The target was a DUF6455 domain-containing protein from Donghicola.

Target sequence, possibly a single domain of the protein: MSVSERYDHHAKLVANMADTLGVDLLERMQRGELDGEDLRQMVHKCTGCTSPCDCANWLDANAQGSEVAPSYCRNADTFEQMKG

Starting nanobody (VHH) binder, numbered sequentially along the chain: QVQLVESGGGSVQAGGSLRLSCAASGNIDSISAIGWFRQAPGKEREGVAALRIEFFLKYYADSVKGRFTVSLDNAKNTVYLQMNSLKPEDTALYYCAASDWERLRGIDDEENYDYWGQGTQVTVSA

In silico complex, binder last:
Amino acid sequence: MSVSERYDHHAKLVANMADTLGVDLLERMQRGELDGEDLRQMVHKCTGCTSPCDCANWLDANAQGSEVAPSYCRNADTFEQMKG
Amino acid sequence: QVQLVESGGGSVQAGGSLRLSCAASGNIDSISAIGWFRQAPGKEREGVAALRIEFFLKYYADSVKGRFTVSLDNAKNTVYLQMNSLKPEDTALYYCAASDWERLRGIDDEENYDYWGQGTQVTVSA
Repeated sequence: MSVSERYDHHAKLVANMADTLGVDLLERMQRGELDGEDLRQMVHKCTGCTSPCDCANWLDANAQGSEVAPSYCRNADTFEQMKG
Repeated sequence: QVQLVESGGGSVQAGGSLRLSCAASGNIDSISAIGWFRQAPGKEREGVAALRIEFFLKYYADSVKGRFTVSLDNAKNTVYLQMNSLKPEDTALYYCAASDWERLRGIDDEENYDYWGQGTQVTVSA
């Protein structure tokens, strides 16, 4: 997997996790509460994850939504901050 | 210079489905968002769905949520609009548009899009 493909894979995981947790990343960007650098940092954190298969499986199992991210999610604290 | 070519339009009965394609070519590395807009006869053009490329963040107008899905095939540099459960009210000329603005505000606002395709007609009969 090329570096570009790995980045895109994890960008999709971050977007799907946000959606599952009820965090609207695009709306926050449009309000000026989140910028592209913030999102790039979140994706980079995700690329350091040792459990990407577990994350993908968790997202499938929780497609209806969840109040909390799985414990291994490197962005869990960040998502919690966005929720309030 | 970026070129956008839409395809997949046509005529369909209400309740049917169509998949529109927007193939991008040229200097596409700078594109931050691809949007789908539509214009019905006698109406102003409106944003329908959009995708922020780098982060795959999706936007849908309220009138199409749950029925339309936007997606990206990076290998083909093509954005798709899957339109399900079509209604006569969806009849319009559909445009693909691209933006290279880093700080895109109002992803549904056509003023933020500098590159436009020619449009593809979608007609939904009752």

All structures and binding effects described here were computed rather than measured, and experiments might show something different.

The first variant carried E54D, which shortened an acidic side chain in the binder's CDR2 loop. The starting design could not be placed reliably on the target, so E54 had no assignable partners. The mutation was disfavored by the calculation. The placement remained uncertain, leaving no contacts to explain the result.

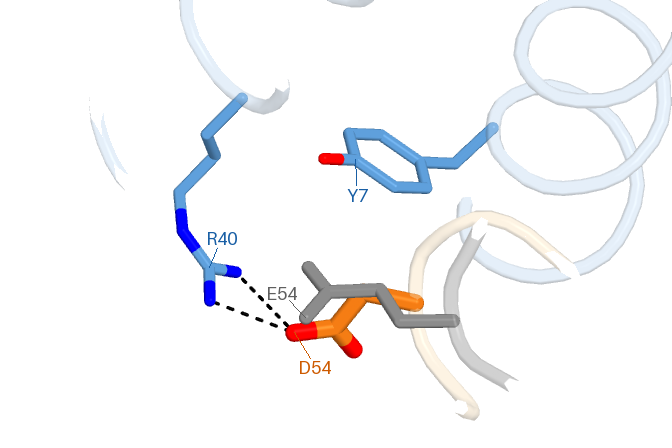
E54D is shown near target Y7 and R40, with the old side chain in gray, the new one in orange and target residues in blue. These views use one predicted model apiece and draw its polar contacts as dashes; the text goes by what most predictions agree on, which may be fewer bonds.

R52F+F56D+E102D, again made in the starting design, exchanged a charge for a ring and a ring for a charge in CDR2, and shortened an acid in CDR3. This variant was less likely to bind, by the model. No dependable binding mode emerged, and the loss could not be traced to any one mutation.

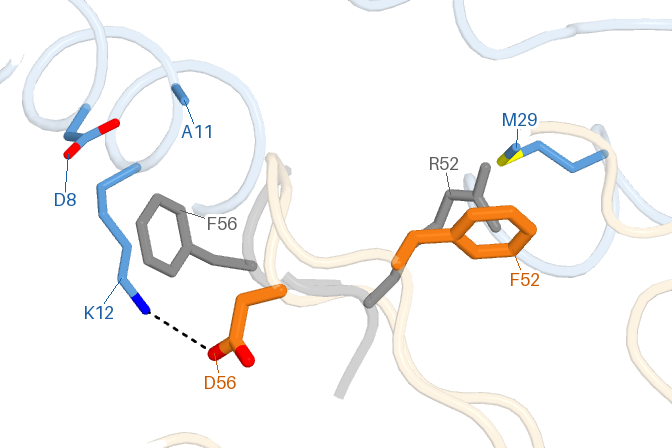
F56D and R52F are shown with target D8, A11, K12 and M29.

E54I+F55E in effect moved a negative charge one place along CDR2, replacing two residues whose partners were still undefined. The result was a predicted loss. With the binder's position unresolved, no structural reason could be given.

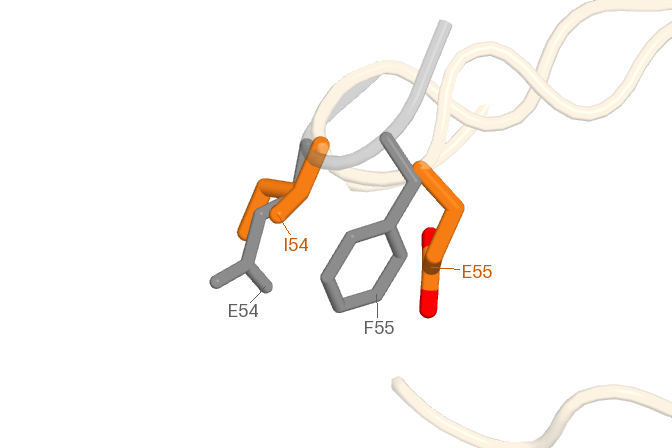
F55E and E54I are shown with the old binder laid onto the new pose and no target residue near enough to draw.

R52I replaced a long, positively charged CDR2 side chain, also without defined partners, with a branched hydrocarbon. The modelled interface improved greatly. The binder now took up a well-defined position, with I52 resting against target L26. A compact nonpolar residue probably suited this leucine better than arginine, whose charge is costly to bury. This variant became the parent sequence, the one in which further mutations were made.

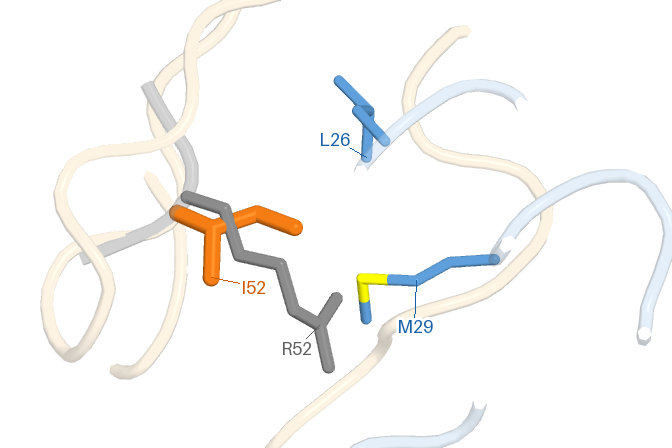
R52I is shown beside target L26 and M29.

E54Q+Y59W+R105K altered both CDR2 and CDR3. In the parent sequence, E54 lay against target Y7 and R40, forming a hydrogen bond with the first and a salt bridge with the second. Binder Y59 touched target L26, and R105 grazed target M29 and G32. Predicted binding was essentially unchanged, and the parent sequence was kept. The binder shifted, setting Q54 against target V3 and Y7 and W59 against target Q30, while K105 stayed peripheral. Binder F55 lost target R40 and F56 lost target D8 and A11, but I28 and I34 reached target M1 and I52 reached target M29. The new packing may have offset these losses and the missing salt bridge.

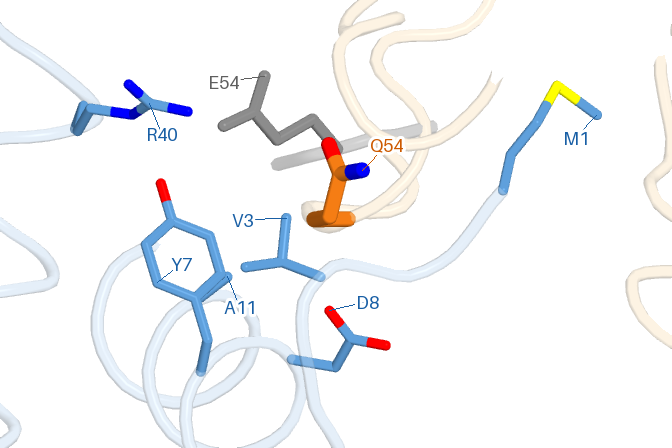
E54Q is shown among target M1, V3, Y7, D8, A11 and R40.

K58R+E102R+I107P replaced a lysine at the edge of target L26, a glutamate paired with target R40, and an isoleucine that lay on target L26 and Q30 and hydrogen-bonded to the latter through its backbone. The combination was predicted to destabilize the complex. R58 remained marginal, R102 lost the salt bridge, and P107 retained only target L26, which also traded binder I52 for L57 as a partner. Both the charge reversal near an arginine and proline's lack of a backbone NH were plausible causes.

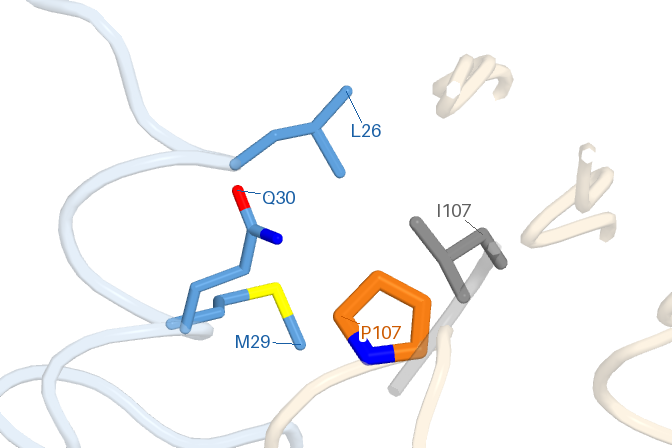
I107P is shown with target L26, M29 and Q30.

F56W+L57E enlarged the ring that rested on target D8, A11 and K12, and put an acid in place of the leucine touching target L25. A large predicted loss followed, and the binder could no longer be positioned with confidence. A carboxylate may have been poorly tolerated against a leucine, or tryptophan may have been too bulky for the helix surface.

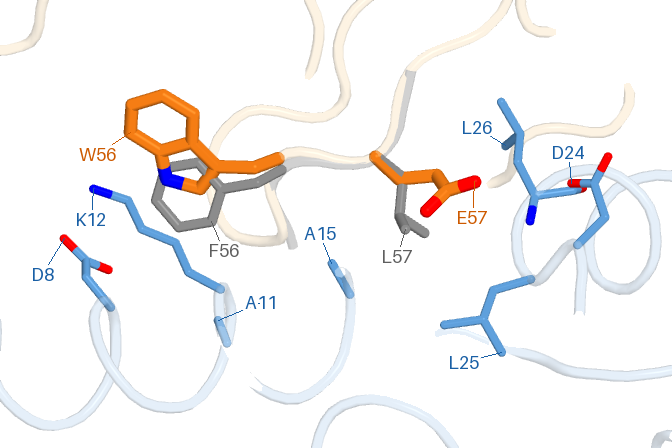
L57E and F56W are laid onto the parent sequence's pose, near target D8, A11, K12, L25 and L26.

F56H+L57F+L104R changed the same CDR2 pair, along with a CDR3 leucine that contacted target M29. The calculation showed no clear preference, so the parent sequence stayed. H56 hydrogen-bonded to target D8 while keeping A11 and K12, F57 spread across target L25, L26 and L39, and R104 still lay on target M29. The backbone of binder G106 gained a hydrogen bond to target Q30, whereas F55 lost target V43 and Y59 lost target L26. Gains and losses apparently balanced.

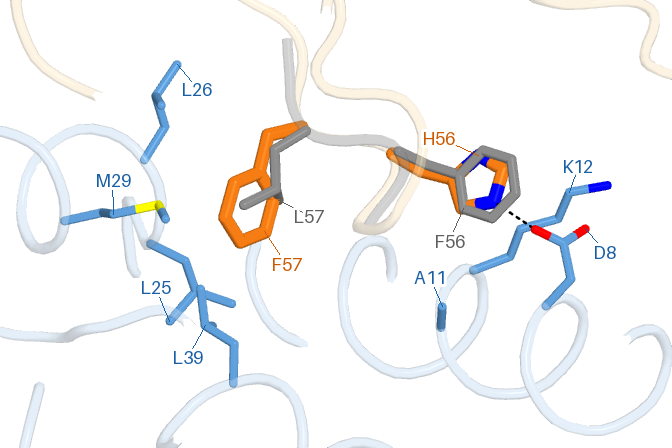
L57F and F56H are shown with target D8, A11, K12, L25, L26 and L39.

I52V+E54Q+F56Y+G106S made four conservative exchanges. Binder I52 had met target L26, E54 had engaged target Y7 and R40, F56 had covered target D8, A11 and K12, and G106 had skimmed target Q30. The variant was strongly disfavored by the calculation and had no reliable binding mode. Because E54Q had been tolerated in another combination, it seemed an insufficient explanation alone; several small disturbances may have added up.

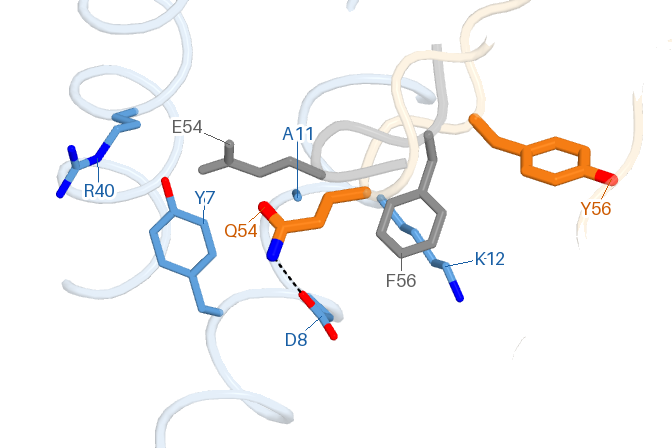
E54Q and F56Y are shown near target Y7, D8, A11, K12 and R40.

E54Y+F55E+I107V removed the acid bound to target Y7 and R40, trimmed the isoleucine on target L26 and Q30, and replaced F55, whose ring nestled against target G36, L39, R40 and V43. The modelled interface deteriorated sharply, leaving no trustworthy placement. Putting a charge on the largely nonpolar surface under F55 was a likely contributor, as was losing the salt bridge.

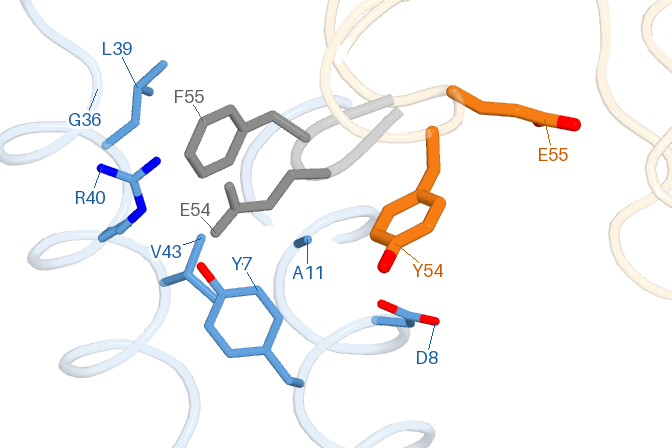
F55E and E54Y are laid onto the parent sequence's pose, near target Y7, G36, L39, R40 and V43.

In F55M+K58L+L104W+I107Y, the same phenylalanine became a flexible methionine. The other mutations affected K58 at the fringe of target L26, L104 on target M29, and I107 on target L26 and Q30. By the model, this variant was far less likely to bind, and its position became uncertain. Since the new residues were all largely hydrophobic, the surface appeared to require a particular shape as well as nonpolar character.

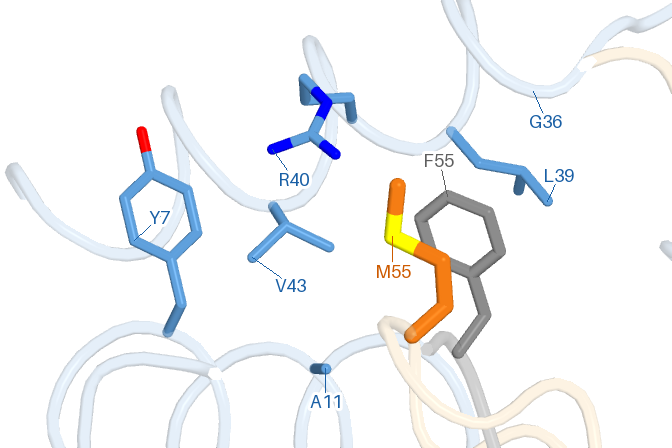
F55M is shown with target Y7, A11, G36, L39, R40 and V43.

F55W+F56V+E102Y+L104T enlarged the ring beside target L39, removed the ring over target A11, eliminated an acid paired with target R40, and placed a small polar residue where leucine had met target M29. It was predicted to destabilize the complex severely. No dependable contacts remained from which to single out a cause.

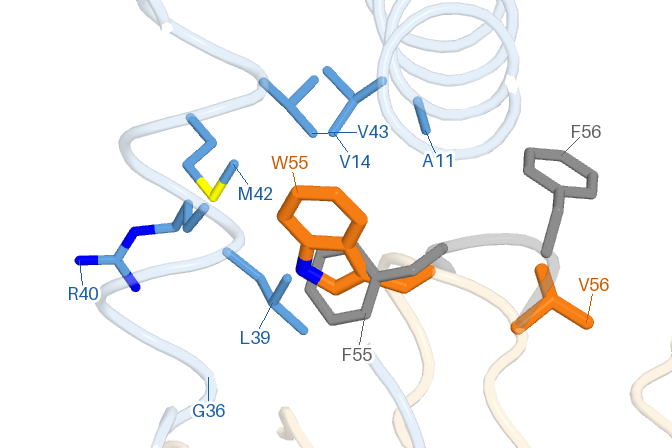
F55W and F56V are shown near target A11, G36, L39, R40 and V43.

F56H+L104V put a polar ring where phenylalanine had covered target D8, A11 and K12, and shortened the leucine on target M29. The pair was favored by the calculation and became the parent sequence. H56 kept target A11 and K12 and hydrogen-bonded to D8, as did the binder's framework residue N74. V104 fitted among target L26, M29 and Q30, with a backbone hydrogen bond to Q30, and binder R105 bonded to that glutamine's backbone. Target L26 gained binder L57 but lost I52 and Y59, and binder I107 loosened from target Q30. H56 had made the same bond earlier without a net gain, so valine may have helped by letting CDR3 settle closer, although neither mutation was tested alone.

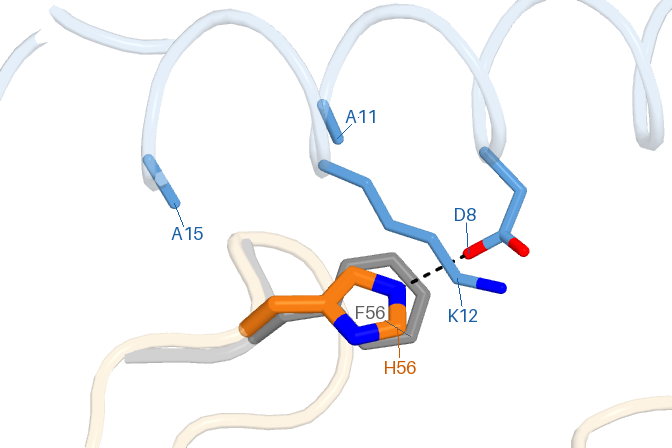
F56H is shown against target D8, A11, K12 and A15.

D29N+R105T neutralized a CDR1 aspartate that had no lasting contact and replaced the arginine that lay along target Q30 and bonded to its backbone. The predicted effect was about neutral, and the variant was set aside. N29 reached target S2, while T105 only brushed target Q30, so one contact perhaps compensated for the other.

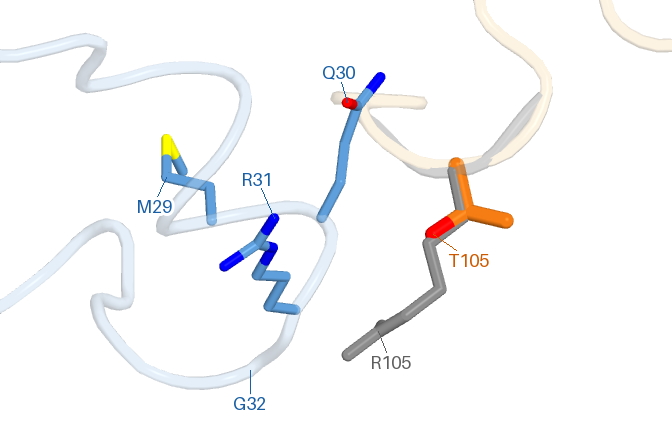
R105T is shown beside target M29, Q30, R31 and G32.

S32Q+E102M+R105T+I107M combined that arginine replacement with mutations at loosely engaged sites. Binder S32 had no consistent partner, E102 by now only grazed target M29 and R40, and I107 scarcely reached target Q30. The result was a predicted gain, and all four mutations entered the parent sequence. M107 settled on target L26 as binder L57 withdrew from it, and T105 lay against target Q30. Q32 remained free and M102 only skimmed target M29. The fit of flexible methionine against leucine offered one possible reason, though its share could not be separated.

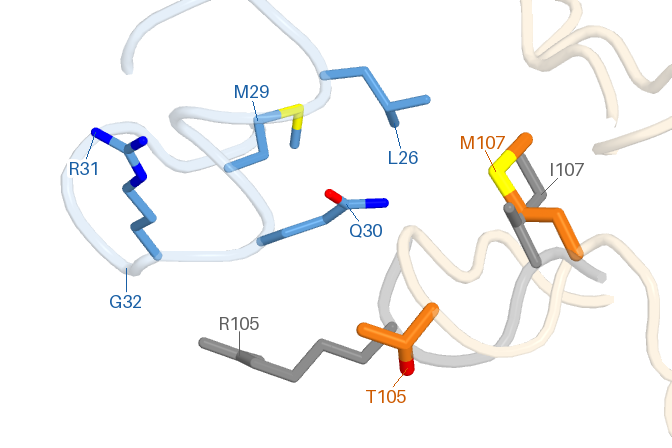
R105T and I107M are shown with target L26, M29, Q30, R31 and G32.

I28S+D29N+I53M changed two CDR1 residues and one in CDR2, none of which touched the target steadily. The modelled interface improved, and this variant became the parent sequence. M53 lay against target M1, N29 met target S2, and S28 lightly touched target M1. Extending the interface to the target's N-terminus probably helped, although D29N had brought no net benefit when paired with R105T.

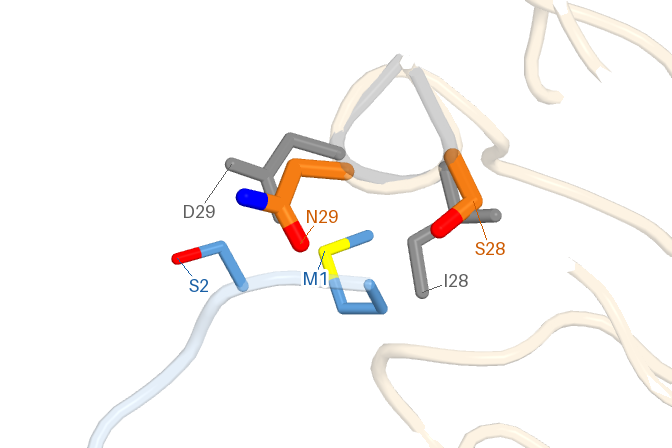
D29N and I28S are shown next to target M1 and S2.

F55Y+V104T introduced a hydroxyl group at each of two nonpolar sites, F55 on target G36, L39 and R40, and V104 on target L26, M29 and Q30. The calculation strongly disfavored it. Y55 hydrogen-bonded to target R40 and the backbone of G36, and binder N29 gained target M1. However, packing was lost between binder position 55 and target G36, binder E54 and target R40, and binder position 104 and target Q30, although the backbone bond there survived. The new hydrogen bonds probably failed to repay the looser fit and the cost of stripping water from the hydroxyls.

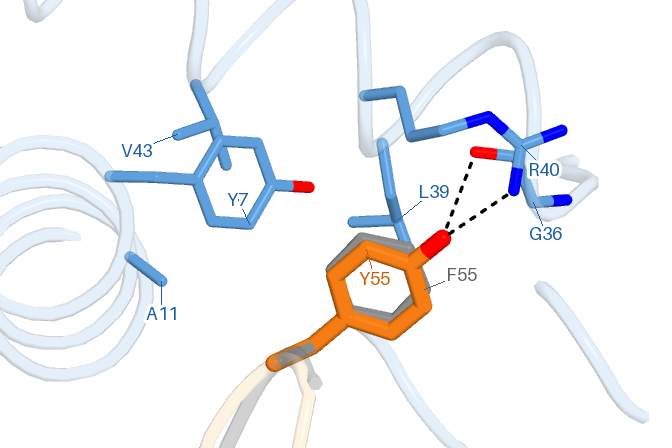
F55Y is shown among target Y7, A11, G36, L39, R40 and V43.

S28D+F55L+L57A placed an acid near target M1 and shrank both the residue on target G36, L39 and R40 and the one on target L25. The predicted loss was large, and the binder had no well-defined position. Removing nonpolar bulk from CDR2 may have left too little to fill the surface between those helical residues.

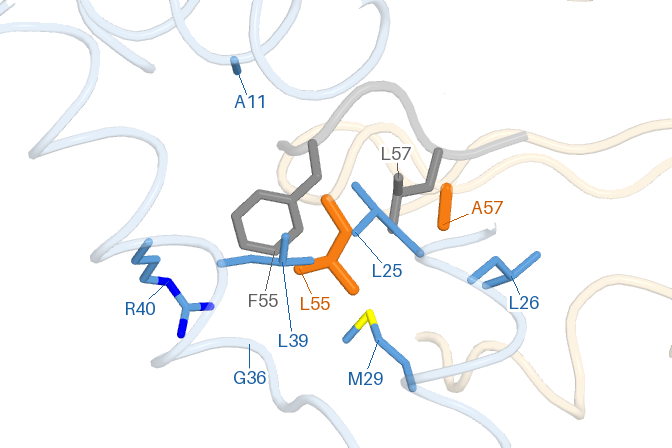
F55L and L57A are laid onto the parent sequence's pose, near target L25, L26, G36, L39 and R40.

E54I+F55I+L57R+M107F replaced the binder's partners for target Y7 and R40, for the patch around target L39, for target L25 and for target L26, respectively. The variant was much less likely to bind, by the model, and could not be placed reliably. The missing salt bridge, the missing ring at position 55 and a charge facing leucine could each have contributed.

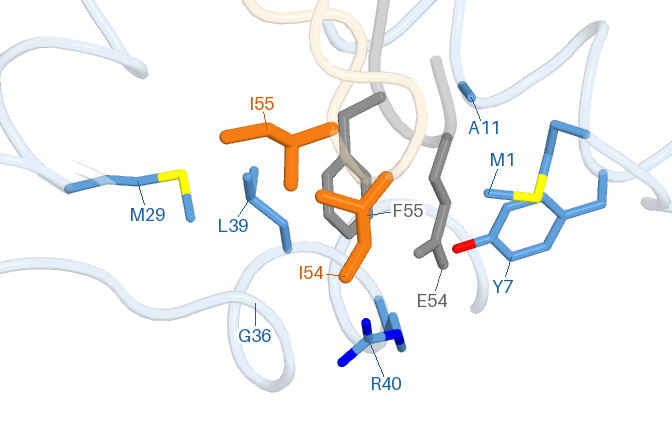
E54I and F55I are laid onto the parent sequence's pose, near target Y7, G36, L39 and R40.

The best design overall carried I28S+D29N+S32Q+R52I+I53M+F56H+E102M+L104V+R105T+I107M. The calculation favored it strongly over the starting design, and its interface was modelled with confidence.

Its sequence was: QVQLVESGGGSVQAGGSLRLSCAASGNSNSIQAIGWFRQAPGKEREGVAALIMEFHLKYYADSVKGRFTVSLDNAKNTVYLQMNSLKPEDTALYYCAASDWMRVTGMDDEENYDYWGQGTQVTVSA

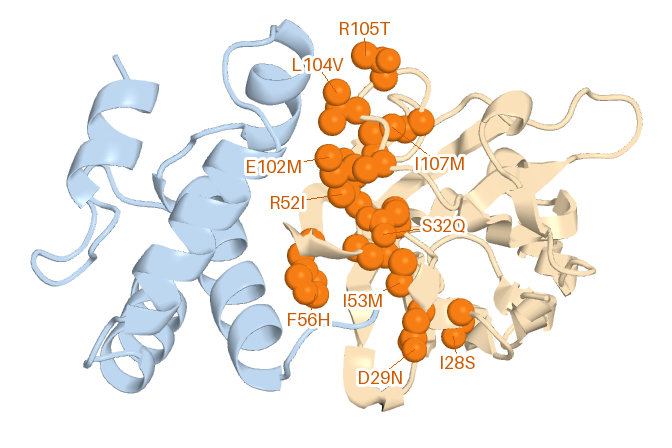
The whole final complex is shown with the target in pale blue, the binder in pale orange and side chains that differ from the start as orange spheres.

Against this target, the predictions favored close nonpolar packing on the helices, bordered by specific polar contacts. In CDR2, they preferred isoleucine to arginine at position 52, the only gain isolated to one mutation, even though its direct contact later disappeared. The loop's interface rested on phenylalanine at 55 against target G36, L39 and R40, and a hydrophobic residue at 57 against target L25. Beside these, glutamate at 54 engaged target Y7 and R40, although glutamine was tolerated in one combination, and histidine at 56 joined framework N74 in hydrogen-bonding to target D8.

In CDR3, the favored design set a compact valine at 104 among target L26, M29 and Q30, and a methionine at 107 on target L26. Binder M53 and N29 extended the contact to target M1 and S2. The predictions argued against charge at binder positions 55 and 57, added hydroxyls at 55 and 104 together, and arginine at 102 combined with proline at 107. These cautions all came from combined mutations, and the most consistent was to keep binder F55, since every variant that replaced it was disfavored by the calculation.